This site asks a binder to cover leucines and valines spread over several helices while accommodating the charged residues between them. The target is an XRE-family HTH domain transcriptional regulator from Parvularcula, and the starting binder is a 76-residue minibinder with two helices. All structures and changes in binding described here are predicted, not measured.

Target sequence: MNARETQPQPTPGAPQQLDVLAGEAVQRLRERAGLSRAALGAACGVSGAQIEKYETGINRMSLSRFHKLATVLGTTPDRLLAELVPAVAPSPALPPARRVRAAELALLAGRLEDDVVDHLLGLARALSR

Starting binder: DDDEEEEIIKMFEKKAARLLKLAKDLEELLKERKKGGNRDEIEEEIIYAIEEIEQENAKLIFFILYFLDDDDDDDD

Co-folded model of the target and the binder:
Amino acid sequence: MNARETQPQPTPGAPQQLDVLAGEAVQRLRERAGLSRAALGAACGVSGAQIEKYETGINRMSLSRFHKLATVLGTTPDRLLAELVPAVAPSPALPPARRVRAAELALLAGRLEDDVVDHLLGLARALSR
Amino acid sequence: DDDEEEEIIKMFEKKAARLLKLAKDLEELLKERKKGGNRDEIEEEIIYAIEEIEQENAKLIFFILYFLDDDDDDDD
């Protein structure tokens, strides 16, 4: 029996899910500010239709539009990032104790020489099978 | 355009400074935990510092994925 090897498909783009979640955050922020899409678009130098595309995740904002959005909303780029990040749930739900140990390992690895890190990675791979 | 780039650079400088401070705080808490005893307060502060570091990293990762993942630098 010859099982033909399946040609790998390209991995589905994580940016699509990222784009949708980021767009939902933009919509919440616009509505909190009491702005229509047309009004926000005019303030950001784009159409209301373009704002809708940002909010549905069809288009990404450029860095320039992101910066303008922060200005229009009366905030800073860093605070705007914080608003977008909670809408993107990038990390899996790990138990709190596992998160502590993972972060501790990452901090320790950042202080180690590269060849020591390579040895630890080799050990971790052997133990993980 | 230049002002926007400078403001973004300053934002990353502030993030780097905050991450450095959080890492230093965590290192001192880990040393204190080693010295003695089971202090619920020390463990709680360790978790808090780790969560703050994770939040700052998440902002950085989002920025990279959203703004820098687009390879418009392809010729054409």

## Round 1: F62I+Y66A

With F62I+Y66A, the complex is predicted to be far less stable. Binder F62 lies among target L18, A22, L81, L84, V85 and V88, while binder Y66 shares L18 and A22 and hydrogen-bonds to the target's M61 backbone. The variant has no reliable pose, plausibly because smaller side chains leave this hydrophobic surface underfilled.

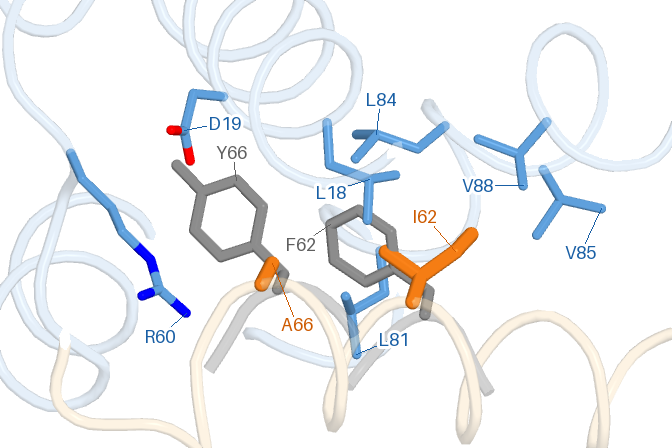
F62I+Y66A near target L18, R60, L81 and V85, with old side chains gray, new ones orange and target residues blue. Throughout, dashed lines are the polar contacts of just the one model drawn; some don't hold up in repeat predictions, and the text doesn't count them.

## Round 2: E27Q+F63Y

The binder with E27Q+F63Y should bind less avidly than the working design. Q27 touches target L107 but loses the salt bridge to target R111. Y63 still meets target L63 and L81, bringing a hydroxyl to nonpolar neighbors. Either change could be costly, and binder E4 also slips off target S64 and H67.

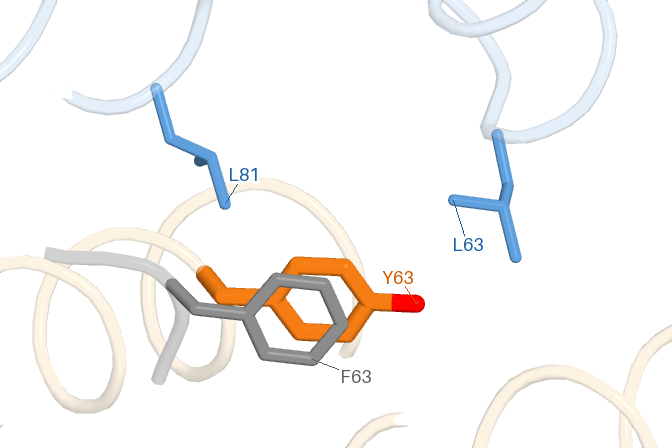
F63Y beside target L63 and L81.

## Round 3: F62Y+L65F

When F62Y+L65F is introduced, the modelled complex is weaker, and its pose is uncertain. Binder L65 originally hydrogen-bonds to target R60 through the backbone, which needs no particular side chain. A hydroxyl at 62 may suit its leucine-rich surroundings poorly, although the added bulk at 65 could also contribute.

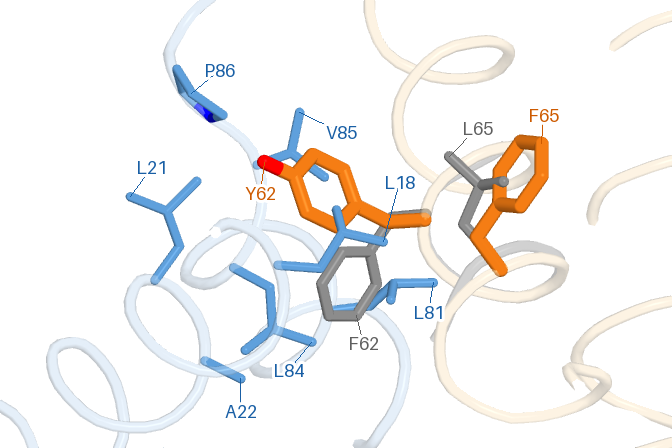
F62Y+L65F near target L18, A22, L81 and V85.

## Round 4: I46Y+K59F

Assuming the binder acquires I46Y+K59F, the complex is expected to be less stable. Binder I46 only grazes target V100, whereas K59 pairs with target D78 and lies along L81, A82 and V85. The rings may be hard to accommodate, but no dependable pose emerges to show this.

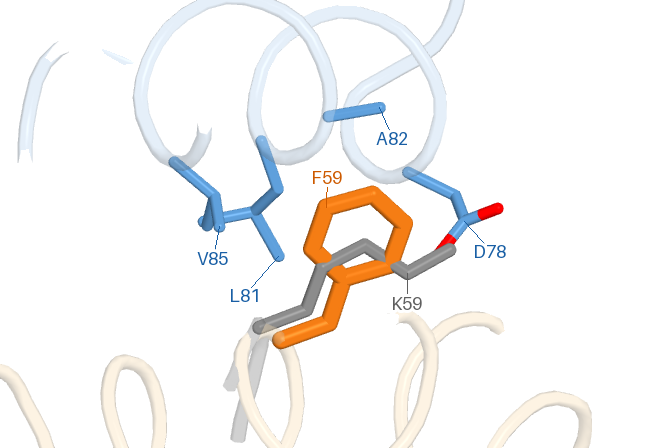
K59F, laid onto the earlier design's pose, near target D78, L81, A82 and V85.

## Round 5: E4Y+F67M

The binder with E4Y+F67M should bind about as avidly as the working design. Y4 adds target L63 to its neighbors S64 and H67, while M67 keeps target F66 but loses S62 and L63. The pose shifts, and gains and losses may cancel. Neither mutation is retained.

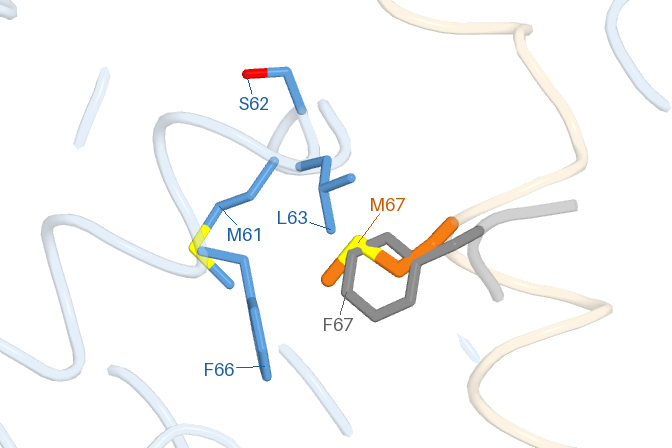
F67M near target M61, S62, L63 and F66.

## Round 6: E27N+Y66F

When E27N+Y66F is introduced, the predicted complex is weaker. The mutations remove the charge that pairs with target R111 and the hydroxyl available to the target's M61 backbone. With the pose unresolved, either polar interaction could account for the loss.

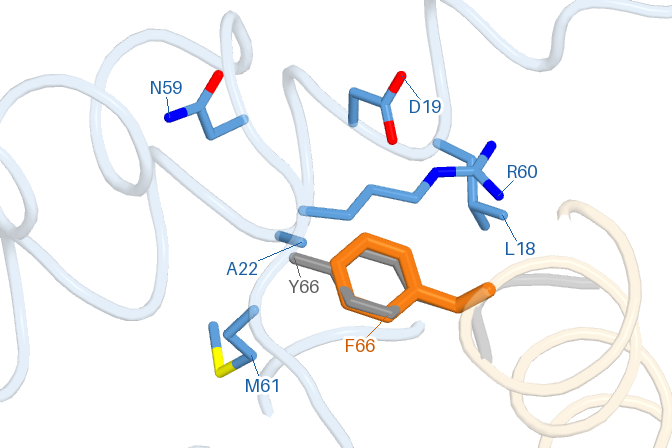
Y66F near target L18, A22, R60 and M61.

## Round 7: K59V+F67L

With K59V+F67L, the complex is predicted to be much less stable. Valine cannot pair with target D78, and leucine offers less surface than the ring that meets target S62, L63 and F66. Shortening both side chains may cost too much contact, though no credible pose is available.

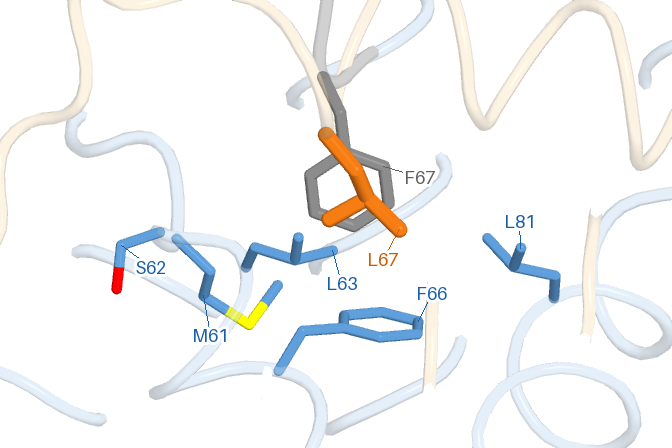
F67L near target S62, L63, F66 and L81.

## Round 8: K59F+F67M

The binder with K59F+F67M should bind far less avidly than the working design, and it has no well-defined pose. F67M is tolerated alongside E4Y in round 5, so suspicion falls on the ring at binder position 59, although the partner mutations differ.

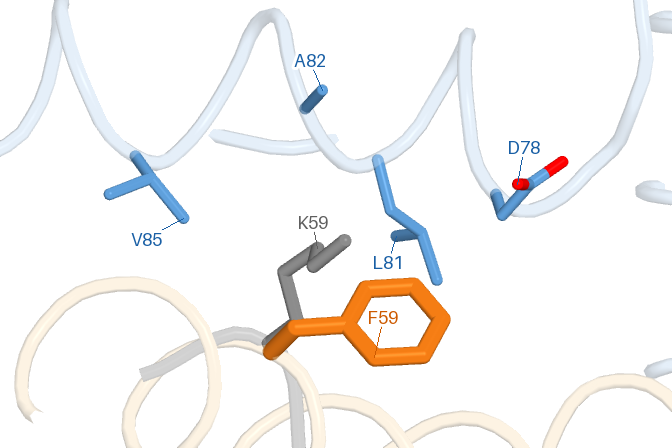
K59F near target D78, L81, A82 and V85.

## Round 9: I50F+F63Y

When I50F+F63Y is introduced, the computed complex is weaker. F50 keeps target A103 but loses V100, and Y63 stays against target L63 and L81. Binder R33 and E43 reach target V100, while I8 and M11 leave target P77. This second setback involving F63Y suggests, without isolating it, that the hydroxyl is unwelcome.

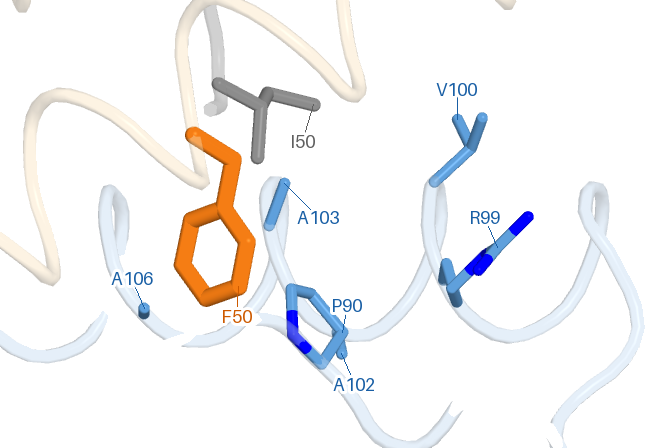
I50F near target R99, V100 and A103.

## Round 10: K59Y+F63W

Assuming the binder acquires K59Y+F63W, the complex is expected to be far less stable. Both original side chains touch target L81, so enlarging them together may crowd one spot. The pose is too uncertain to confirm a clash.

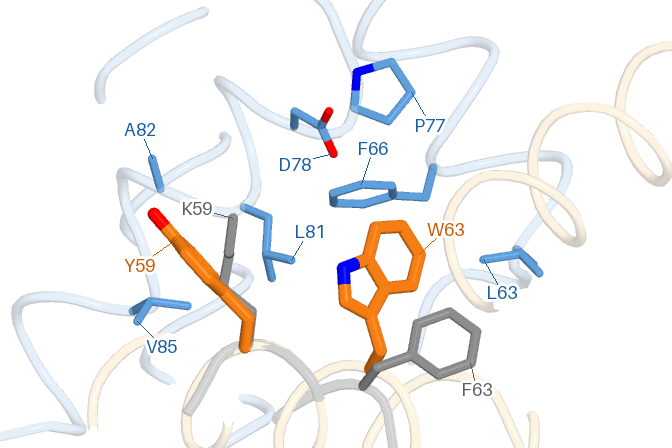
K59Y+F63W near target L63, D78, L81 and V85.

## Round 11: I8V+K59I

The binder with I8V+K59I should bind more avidly, and it becomes the working design. V8 keeps target L63 and exchanges P77 for F66 and H67. I59 gives up the salt bridge to target D78 but retains L81, A82 and V85, and binder E56 no longer sits near the like charge of D78.

The lysine's charge is therefore dispensable here. Isoleucine may fill this nonpolar patch better than the shorter valine or the bulkier rings, but its effect cannot be separated from that of I8V.

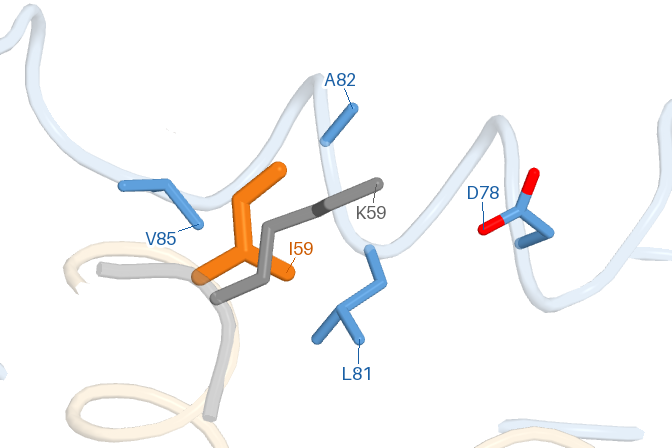
K59I near target D78, L81, A82 and V85.

## Round 12: K34R+L65E

When K34R+L65E is introduced, predicted binding is essentially no different. Binder position 34 makes no lasting target contact with either residue. E65 preserves the backbone hydrogen bond to target R60 and touches L18. The pair is not carried forward.

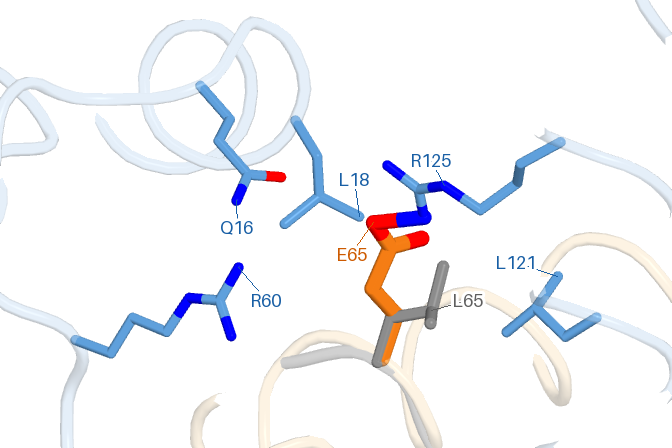
L65E near target Q16, L18 and R60, with the old binder laid onto the new pose.

## Round 13: M11E+E51D

With M11E+E51D, the complex is predicted to be much less stable. D51 maintains the salt bridge to target R99. E11 keeps target P77 and hydrogen-bonds to the D78 backbone, but loses the methionine's contact with L81. Placing a carboxylate beside acidic D78 and a hydrophobic patch is the likelier cause. Binder F62 also loses target V85.

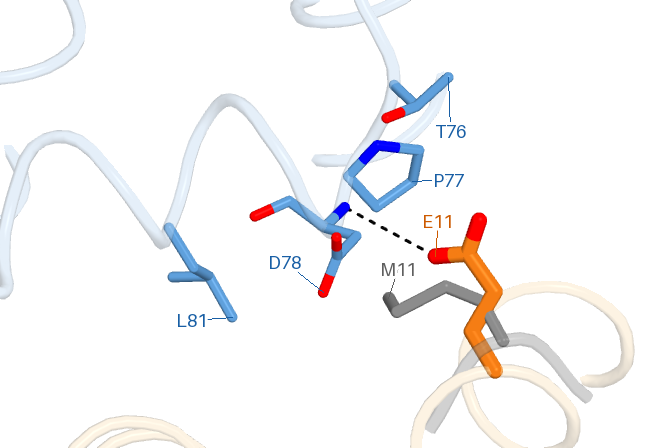
M11E near target P77, D78 and L81.

## Round 14: A23I+I61N

The binder with A23I+I61N should bind more avidly and replaces the working design. I23 reaches target E113, where alanine has no persistent contact, while position 61 has none before or after. The pose shifts, bringing binder I9, F12 and A16 against target L127, L123 and L120, respectively. This added hydrophobic burial may explain the gain, though neither mutation can be credited alone.

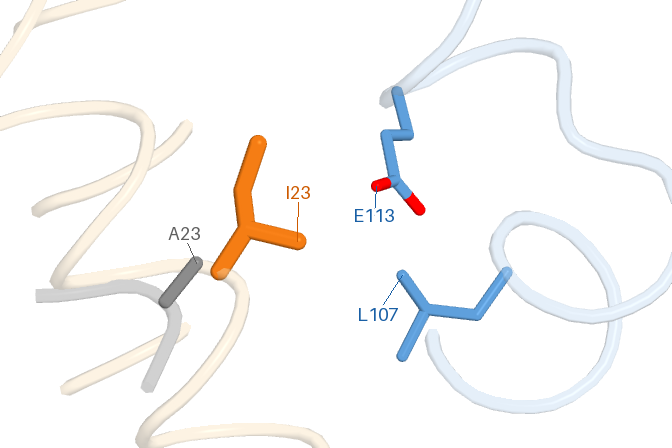
A23I near target L107 and E113.

## Round 15: E7N+F67L

When E7N+F67L is introduced, the modelled complex is far weaker. N7 loses the hydrogen bond to target H67 and only brushes that residue. L67 retains target L63 and F66 but loses S62. Both may matter, and F67L also accompanies the large loss in round 7.

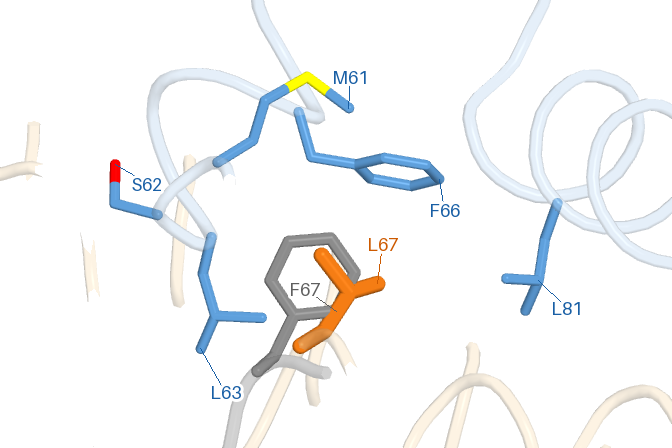
F67L near target M61, S62, L63 and F66.

## Round 16: I47L+L65E

Assuming the binder acquires I47L+L65E, the complex is expected to be more stable, and both mutations are kept. L47 adds target V100 to its contact with P96. E65, like the leucine before it, touches target L18 and hydrogen-bonds to R60 through the backbone. L65E brings no gain with K34R in round 12, which points toward I47L, although the background has since changed.

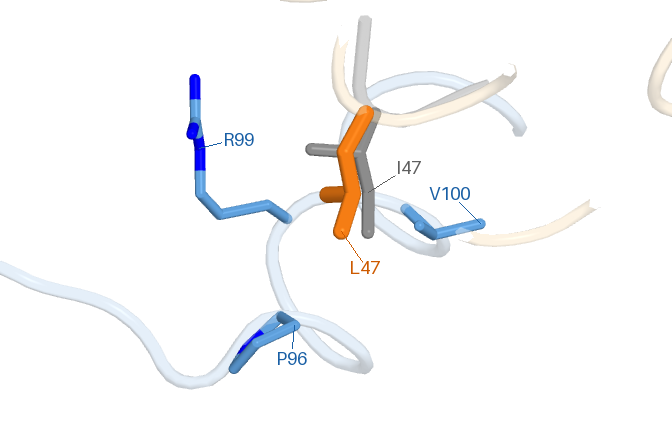
I47L near target P96, R99 and V100.

## The resulting design and its site

The best design carries I8V+A23I+I47L+K59I+I61N+L65E. It is predicted to bind far better than the starting binder, with a confidently modelled interface.

Final binder: DDDEEEEVIKMFEKKAARLLKLIKDLEELLKERKKGGNRDEIEEEILYAIEEIEQENAILNFFIEYFLDDDDDDDD

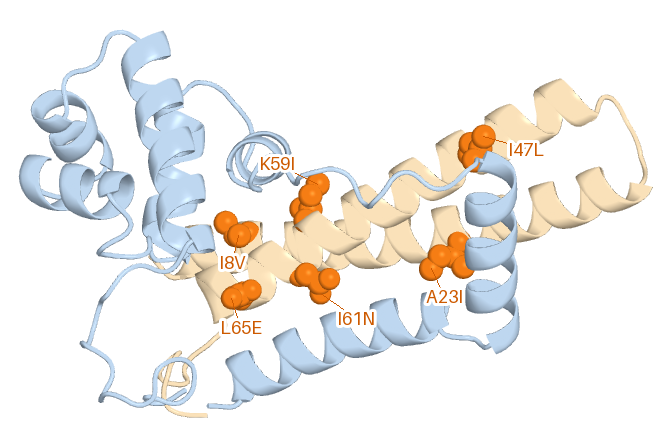
The whole final complex, with the target pale blue, the binder pale orange and side chains that differ from the start as orange spheres.

The predictions favor an aromatic core on the binder's second helix: F62 against target L18, A22, L81 and V85, F63 against target L63 and L81, Y66 bonded to the target's M61 backbone, and F67 against target L63 and F66. Beside it, they favor medium-sized nonpolar side chains, with binder M11 at target P77 and L81, and binder I59 along target L81, A82 and V85.

The favored interface extends through binder L47 and I50 at target V100, I23 at target L112 and E113, and I9, F12 and A16 along the target's C-terminal leucines. Its polar pairings include binder E7 with target H67, K15 with target D78, and E51 and E54 with target R99. Binder position 65 accepts leucine or glutamate.

The predictions disfavor rings at binder position 59, an acid at 11, and replacements that shrink the aromatic core, enlarge it or alter its hydroxyls, with methionine at 67 tolerated in one pairing. Because every mutation is tested with a partner, these preferences remain inferences.